User: The target is sigma-70 region 2 from Eubacteriales: MEDILSVPQTYTEYELEEITPIINKWLLTLSKKEQALFILRYWQGESVKSIAKQWNTSSNKLSGKLFRLRNNLKQALEKEGIFL

The starting antibody Fv, with its heavy chain (HC) and light chain (LC) each numbered sequentially, is: VH: EVKLHQSGAELVNPGASVKISCKAPGYGFILYEIEWVKQRPGHGLEWIGEIIILFNVKNYNEKFKDKATFTADTSSNTAYMQLSSLTSDDSAVYYCAKDELSYWGQGTTVTVSS VL: DIELTQSPSSMYASLGERVTITCKASQDVDNLLNWFQQKPGKSPKTLIYHADNLLDGVPSRFSGSGSGQDYSLIISSLEFEDMGIYYCLQTDDLPVTFGGGTKLELK

Modelled complex:
Amino acid sequence: MEDILSVPQTYTEYELEEITPIINKWLLTLSKKEQALFILRYWQGESVKSIAKQWNTSSNKLSGKLFRLRNNLKQALEKEGIFL
Amino acid sequence: EVKLHQSGAELVNPGASVKISCKAPGYGFILYEIEWVKQRPGHGLEWIGEIIILFNVKNYNEKFKDKATFTADTSSNTAYMQLSSLTSDDSAVYYCAKDELSYWGQGTTVTVSS
Amino acid sequence: DIELTQSPSSMYASLGERVTITCKASQDVDNLLNWFQQKPGKSPKTLIYHADNLLDGVPSRFSGSGSGQDYSLIISSLEFEDMGIYYCLQTDDLPVTFGGGTKLELK
Repeated sequence: MEDILSVPQTYTEYELEEITPIINKWLLTLSKKEQALFILRYWQGESVKSIAKQWNTSSNKLSGKLFRLRNNLKQALEKEGIFL
Repeated sequence: EVKLHQSGAELVNPGASVKISCKAPGYGFILYEIEWVKQRPGHGLEWIGEIIILFNVKNYNEKFKDKATFTADTSSNTAYMQLSSLTSDDSAVYYCAKDELSYWGQGTTVTVSS
Repeated sequence: DIELTQSPSSMYASLGERVTITCKASQDVDNLLNWFQQKPGKSPKTLIYHADNLLDGVPSRFSGSGSGQDYSLIISSLEFEDMGIYYCLQTDDLPVTFGGGTKLELK
């Protein structure tokens, strides 16, 4: 299974070994556009307005999609026994 | 559902540093964006910045990039903000918040003695 | 930075009155506009997120409206516990910015 992202070094080694495979597996379940949205906002720190401008879409629409993605990730982590 | 608990009031000398903690209950911490806000009479509220816990990504308001440093400890579900080179202008109430500032901590008063 | 201008800066109102507080953004914030209340000595309490969504546990007499640059917070029938300062904030662009506040006092 290919890794899309590396988890930052601020996590403990145990957390990195447990969480990283789950996040990478979860990212692979998303569409390419969903993957890009999540990475731009949460990995690169871009504002919702900046992403919306780049993609010629609305900030409110992207905000709604980000909310769904966060909830979906939470569920994926819980299914793997990581209760947040 | 989520309650953010901040560290207590600080009385500090000019030029010193202070580190404010923001503890979240363990449920969901790694998925949080923890945001920091400064409030002073006459200056309103100012967003200091945010830390995206999952990726340890920090977005600072340009005004505070040389003043504030964000860290987080996922083993204790605690986010931190360190304020450096304190002056009287840094005397304020500081809040942490999450979910687009929908849930707020109780605030931490920092007083820089003259 | 996006500037938010609240009106009025302060007001007096009677119990049972309908109260409207406005927030004008310097540019379109596409409904990513929240309202919160702060009572003296207390931390902020969010009322409305994304222009018109009531946060759980907030009384139904509170509502939000607006779009683009122009937003309003409405209290349909003022109660004593509603005294305090009301702020808007926008999360559309970084940095997050706040209105100057509207102080609501009992007449």

Advisor: All structures and binding effects discussed here are computed by a model, not measured.

User: The first candidate is LC D93F, in CDR-L3. The aspartate hydrogen-bonds to target S47 and rests against K49. What happens?

Advisor: It scores below the starting design, which remains the reference. The model cannot place the phenylalanine reliably, so its contacts are unknown. Losing a polar, negative group beside a serine and a lysine may be the cost.

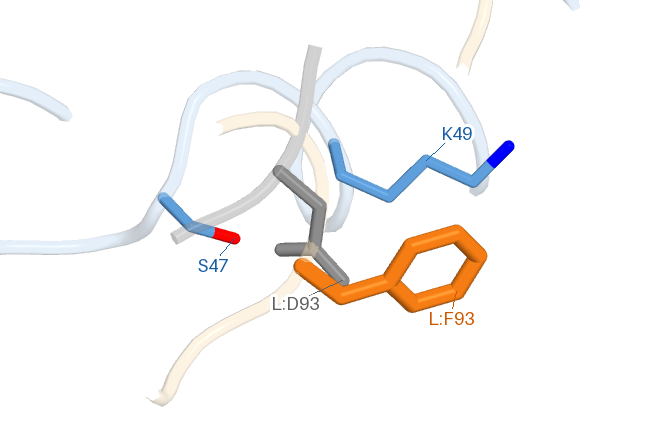
LC D93F near target S47 and K49, with the old side chain gray, the new one orange and target residues blue. In every panel, a dashed line is a polar contact in that particular model; a bond that most other predictions lack is treated as absent in the text.

User: What about LC Q27G, in CDR-L1? The glutamine only grazes target K49.

Advisor: Predicted binding is essentially unchanged, and the reference stays. The glycine's placement is uncertain, but such a peripheral glutamine probably contributes little.

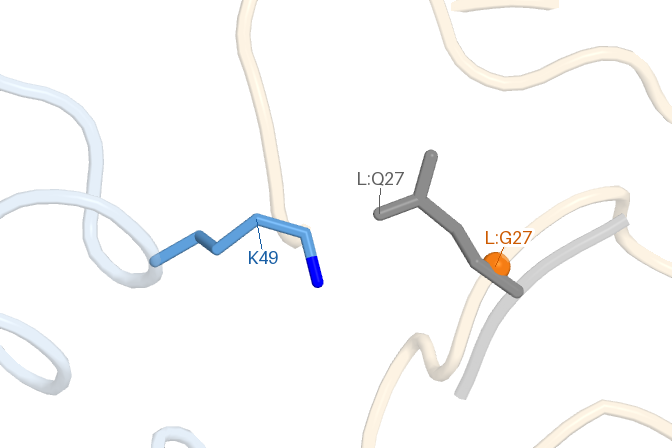
LC Q27G beside target K49.

User: HC V57, in CDR-H2, lies against target W43. How does V57P fare?

Advisor: This change is predicted to strengthen binding greatly, and the candidate becomes the reference. Proline touches target Y42, W43, Q44 and G45. HC I52 also gains contact with target R41, though some interactions go, including a backbone hydrogen bond from HC I53 to target Y11. Proline's ring restricts the backbone and may hold the loop in a shape that suits this stretch.

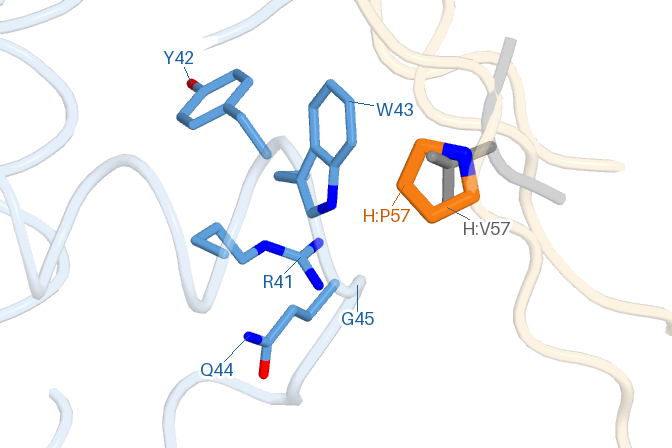
HC V57P with target R41, Y42, W43, Q44 and G45.

User: In the same loop, HC L54 contacts target I23 and F38. What does L54F do?

Advisor: It scores far below the reference. Phenylalanine keeps both contacts, reaches target L73 and makes a backbone hydrogen bond to Y11, so the contacts alone don't explain the drop. A rigid aromatic ring may fit this hydrophobic site less well than leucine does.

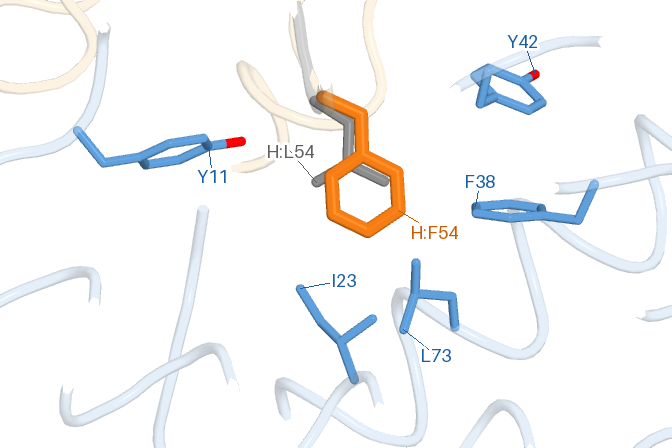
HC L54F among target Y11, I23, F38, Y42 and L73.

User: LC D92, in CDR-L3, forms a salt bridge with target K49 and a hydrogen bond to S59. And D92F?

Advisor: Predicted binding is reduced. The ring touches both residues but replaces neither polar bond. Salt bridges appear elsewhere, including one between LC D93 and target K49, yet they apparently cannot make up for the aspartate.

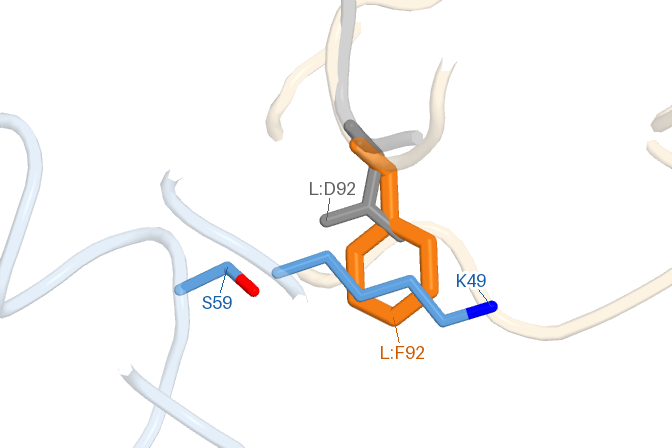
LC D92F with target K49 and S59.

User: HC I52, in CDR-H2, sits against target R41 and Y42. What comes of I52Y?

Advisor: It is predicted to be highly damaging. No reliable pose emerges for the tyrosine, so any explanation is tentative, but its long ring may not fit where the compact isoleucine does.

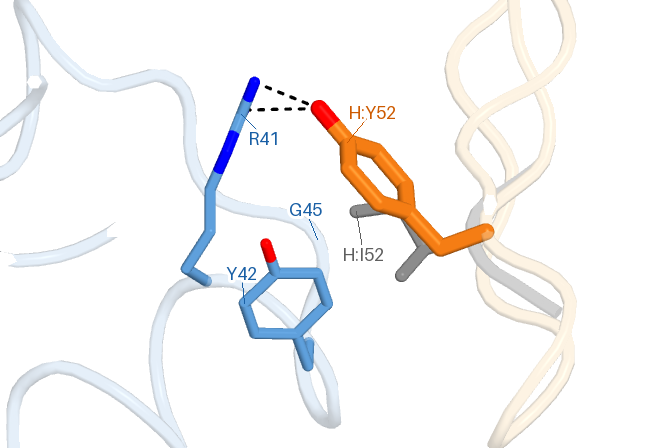
HC I52Y near target R41, Y42 and G45.

User: How about LC L94F, in CDR-L3, where leucine touches target S47?

Advisor: Predicted binding is improved, and this change joins HC V57P in the reference. Phenylalanine still touches target S47, while a backbone hydrogen bond appears between HC G28 and target L84. The broader side chain may help seat the Fv, though its own contacts don't account for the gain.

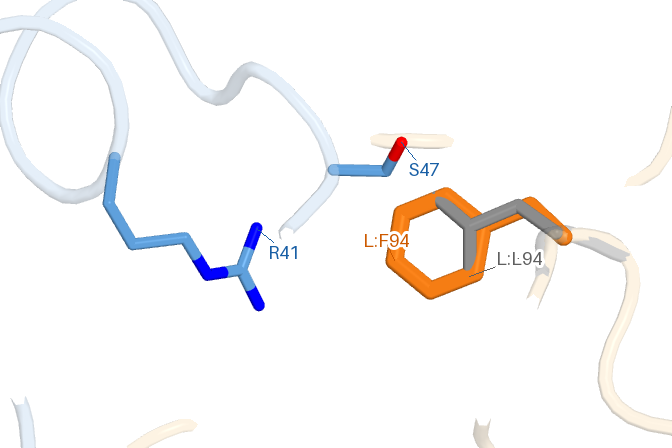
LC L94F with target R41 and S47.

User: HC G28, in CDR-H1, has just that backbone bond to target L84. What is the effect of G28F?

Advisor: The candidate scores above the reference and replaces it. The new ring lies against target K74, L77, E78 and F83, and the backbone bonds to both F83 and L84. HC I30 also gains a backbone bond to target L84, and HC N56 a hydrogen bond to target T10. Covering helix surface that glycine cannot reach probably helps secure the loop against the target's C-terminal end.

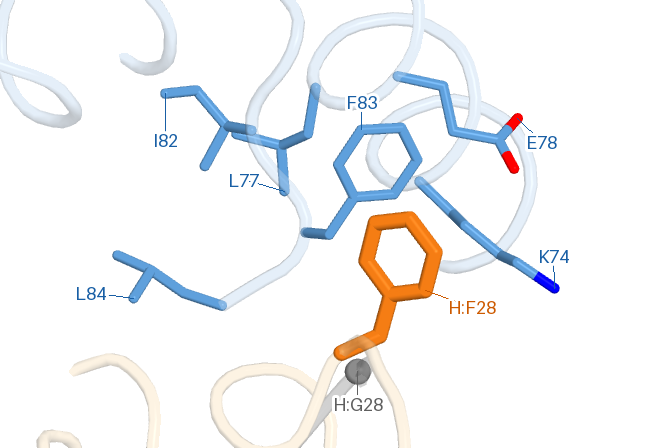
HC G28F with target K74, L77, E78, F83 and L84.

User: HC L54 now touches target F38, with a backbone hydrogen bond to Y11. How does L54V compare?

Advisor: It is predicted to weaken binding sharply. Valine keeps the backbone bond but touches target Y42 in place of F38, and HC T74 loses its hydrogen bonds to target T10. With valine shorter and phenylalanine bulkier, the site seems to select for leucine's size and shape.

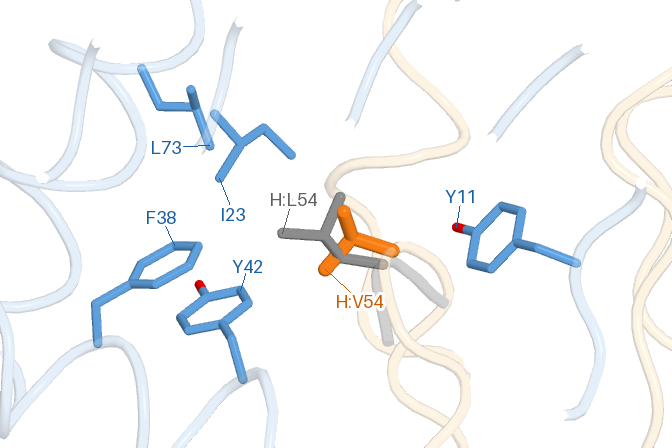
HC L54V among target Y11, I23, F38, Y42 and L73.

User: HC N56, in CDR-H2, hydrogen-bonds to target T10. What about N56L?

Advisor: That change is predicted to be deleterious. Leucine rests against target T10 without the hydrogen bond, and the backbone bond between HC T74 and that threonine also disappears. The amide likely supports a polar network that a similarly sized hydrocarbon cannot.

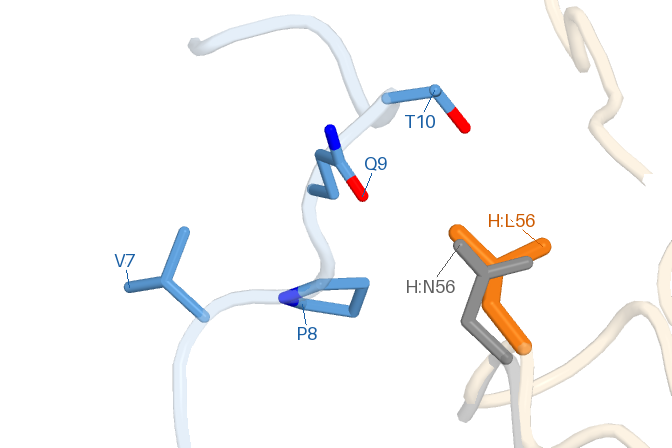
HC N56L beside target V7, P8, Q9 and T10.

User: What happens with HC L54R, again replacing the leucine that meets target F38 and Y11?

Advisor: Predicted binding is greatly reduced. Arginine gives up both contacts and hydrogen-bonds to target T20. The whole pose shifts, and HC F28 loses target K74 and L77. A long, charged side chain is probably hard to accommodate in this hydrophobic site.

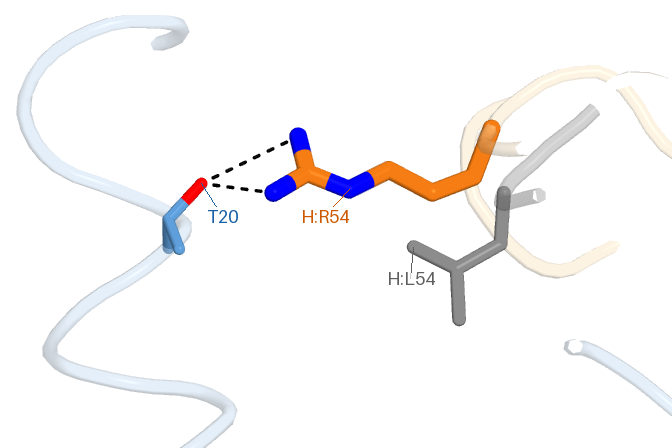
HC L54R with target T20, the old binder overlaid on the new pose.

User: Its neighbor HC F55 contacts target I23, Y42 and W43. How does F55W do?

Advisor: It scores below the reference. Tryptophan retains those partners and adds target P8, F38 and I39, so lost contacts are not the explanation. The larger ring may fit awkwardly despite touching more.

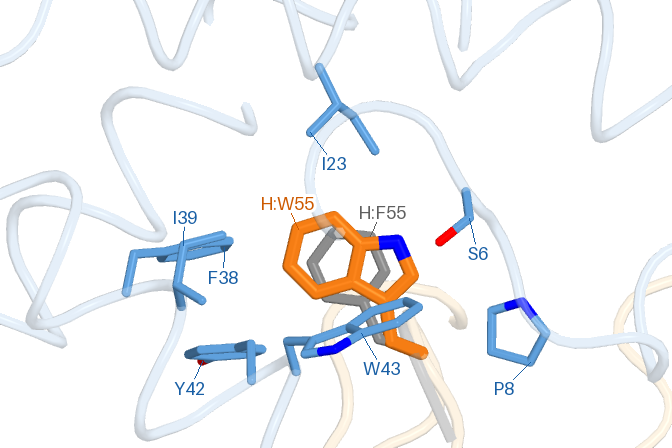
HC F55W among target P8, I23, F38, I39, Y42 and W43.

User: And HC F55V, starting from the same contacts with target I23, Y42 and W43?

Advisor: This one is predicted to be strongly deleterious. Valine keeps target Y42 and W43 and picks up P8, but no longer reaches I23. Taken with tryptophan, this suggests that phenylalanine has the size to span this aromatic patch without crowding it.

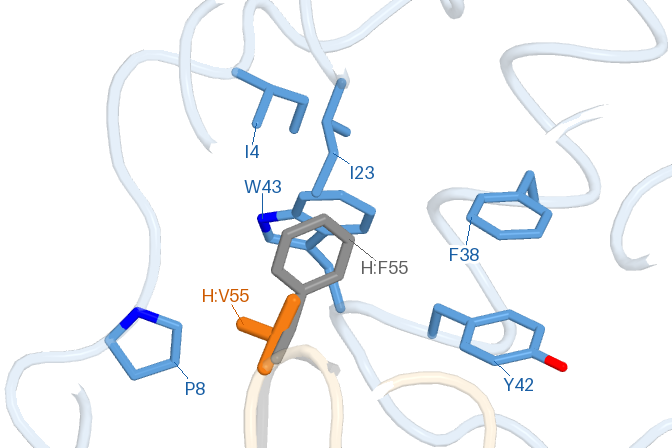
HC F55V with target P8, I23, F38, Y42 and W43.

User: HC I30, in CDR-H1, touches target Y11 and L84 and shares a backbone hydrogen bond with L84. What does I30K give?

Advisor: The candidate scores far below the reference. Lysine forms a salt bridge with target E15 and touches I19 and L84, but the Y11 contact and the backbone bond are gone. So is the backbone bond from HC F28 to target F83. The new charge pair probably cannot repay the loss of hydrophobic packing and backbone pairing.

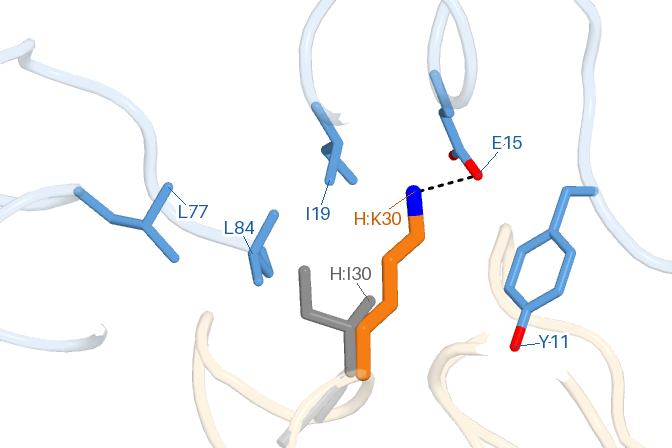
HC I30K with target Y11, E15, I19 and L84.

User: What about HC I52L, where isoleucine lies against target R41 and Y42?

Advisor: It is predicted to be neutral, so the reference keeps isoleucine. Leucine meets the same target residues. Given the tyrosine result, a modest aliphatic side chain seems to matter more here than where it branches.

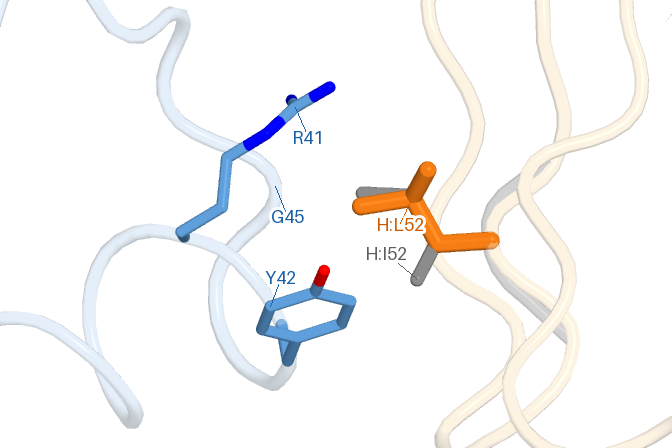
HC I52L near target R41, Y42 and G45.

User: Which design is best overall?

Advisor: The one combining HC V57P, LC L94F and HC G28F. It scores far above the start and has a confidently predicted interface: VH: EVKLHQSGAELVNPGASVKISCKAPGYFFILYEIEWVKQRPGHGLEWIGEIIILFNPKNYNEKFKDKATFTADTSSNTAYMQLSSLTSDDSAVYYCAKDELSYWGQGTTVTVSS VL: DIELTQSPSSMYASLGERVTITCKASQDVDNLLNWFQQKPGKSPKTLIYHADNLLDGVPSRFSGSGSGQDYSLIISSLEFEDMGIYYCLQTDDFPVTFGGGTKLELK

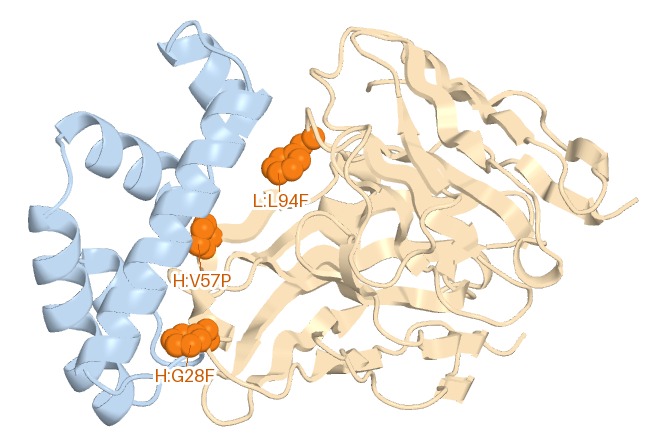
The whole final complex, with the target pale blue, the binder pale orange and the side chains that differ from the start as orange spheres.

User: What does this target want from a binder?

Advisor: The predictions favor a closely fitted, hydrophobic CDR-H2. That means proline at HC 57 against target Y42 through G45, leucine at HC 54 by target F38, phenylalanine at HC 55 across target I23, Y42 and W43, and isoleucine or leucine at HC 52. In CDR-H1, they favor phenylalanine at HC 28 and isoleucine at HC 30, combining side-chain packing with backbone bonds to the target's C-terminal end. Phenylalanine is also preferred to leucine at LC 94.

Around these, they favor keeping polar partners: HC N56 for target T10, and LC D92 and D93 near target K49. HC E33 and E50 form modelled salt bridges with target R41, though no candidate tests them.

They disfavor positive charge at HC 30 or 54, larger or smaller side chains at HC 54 and 55, tyrosine at HC 52, and hydrophobic replacements for those polar partners, even when the new side chain touches more of the target.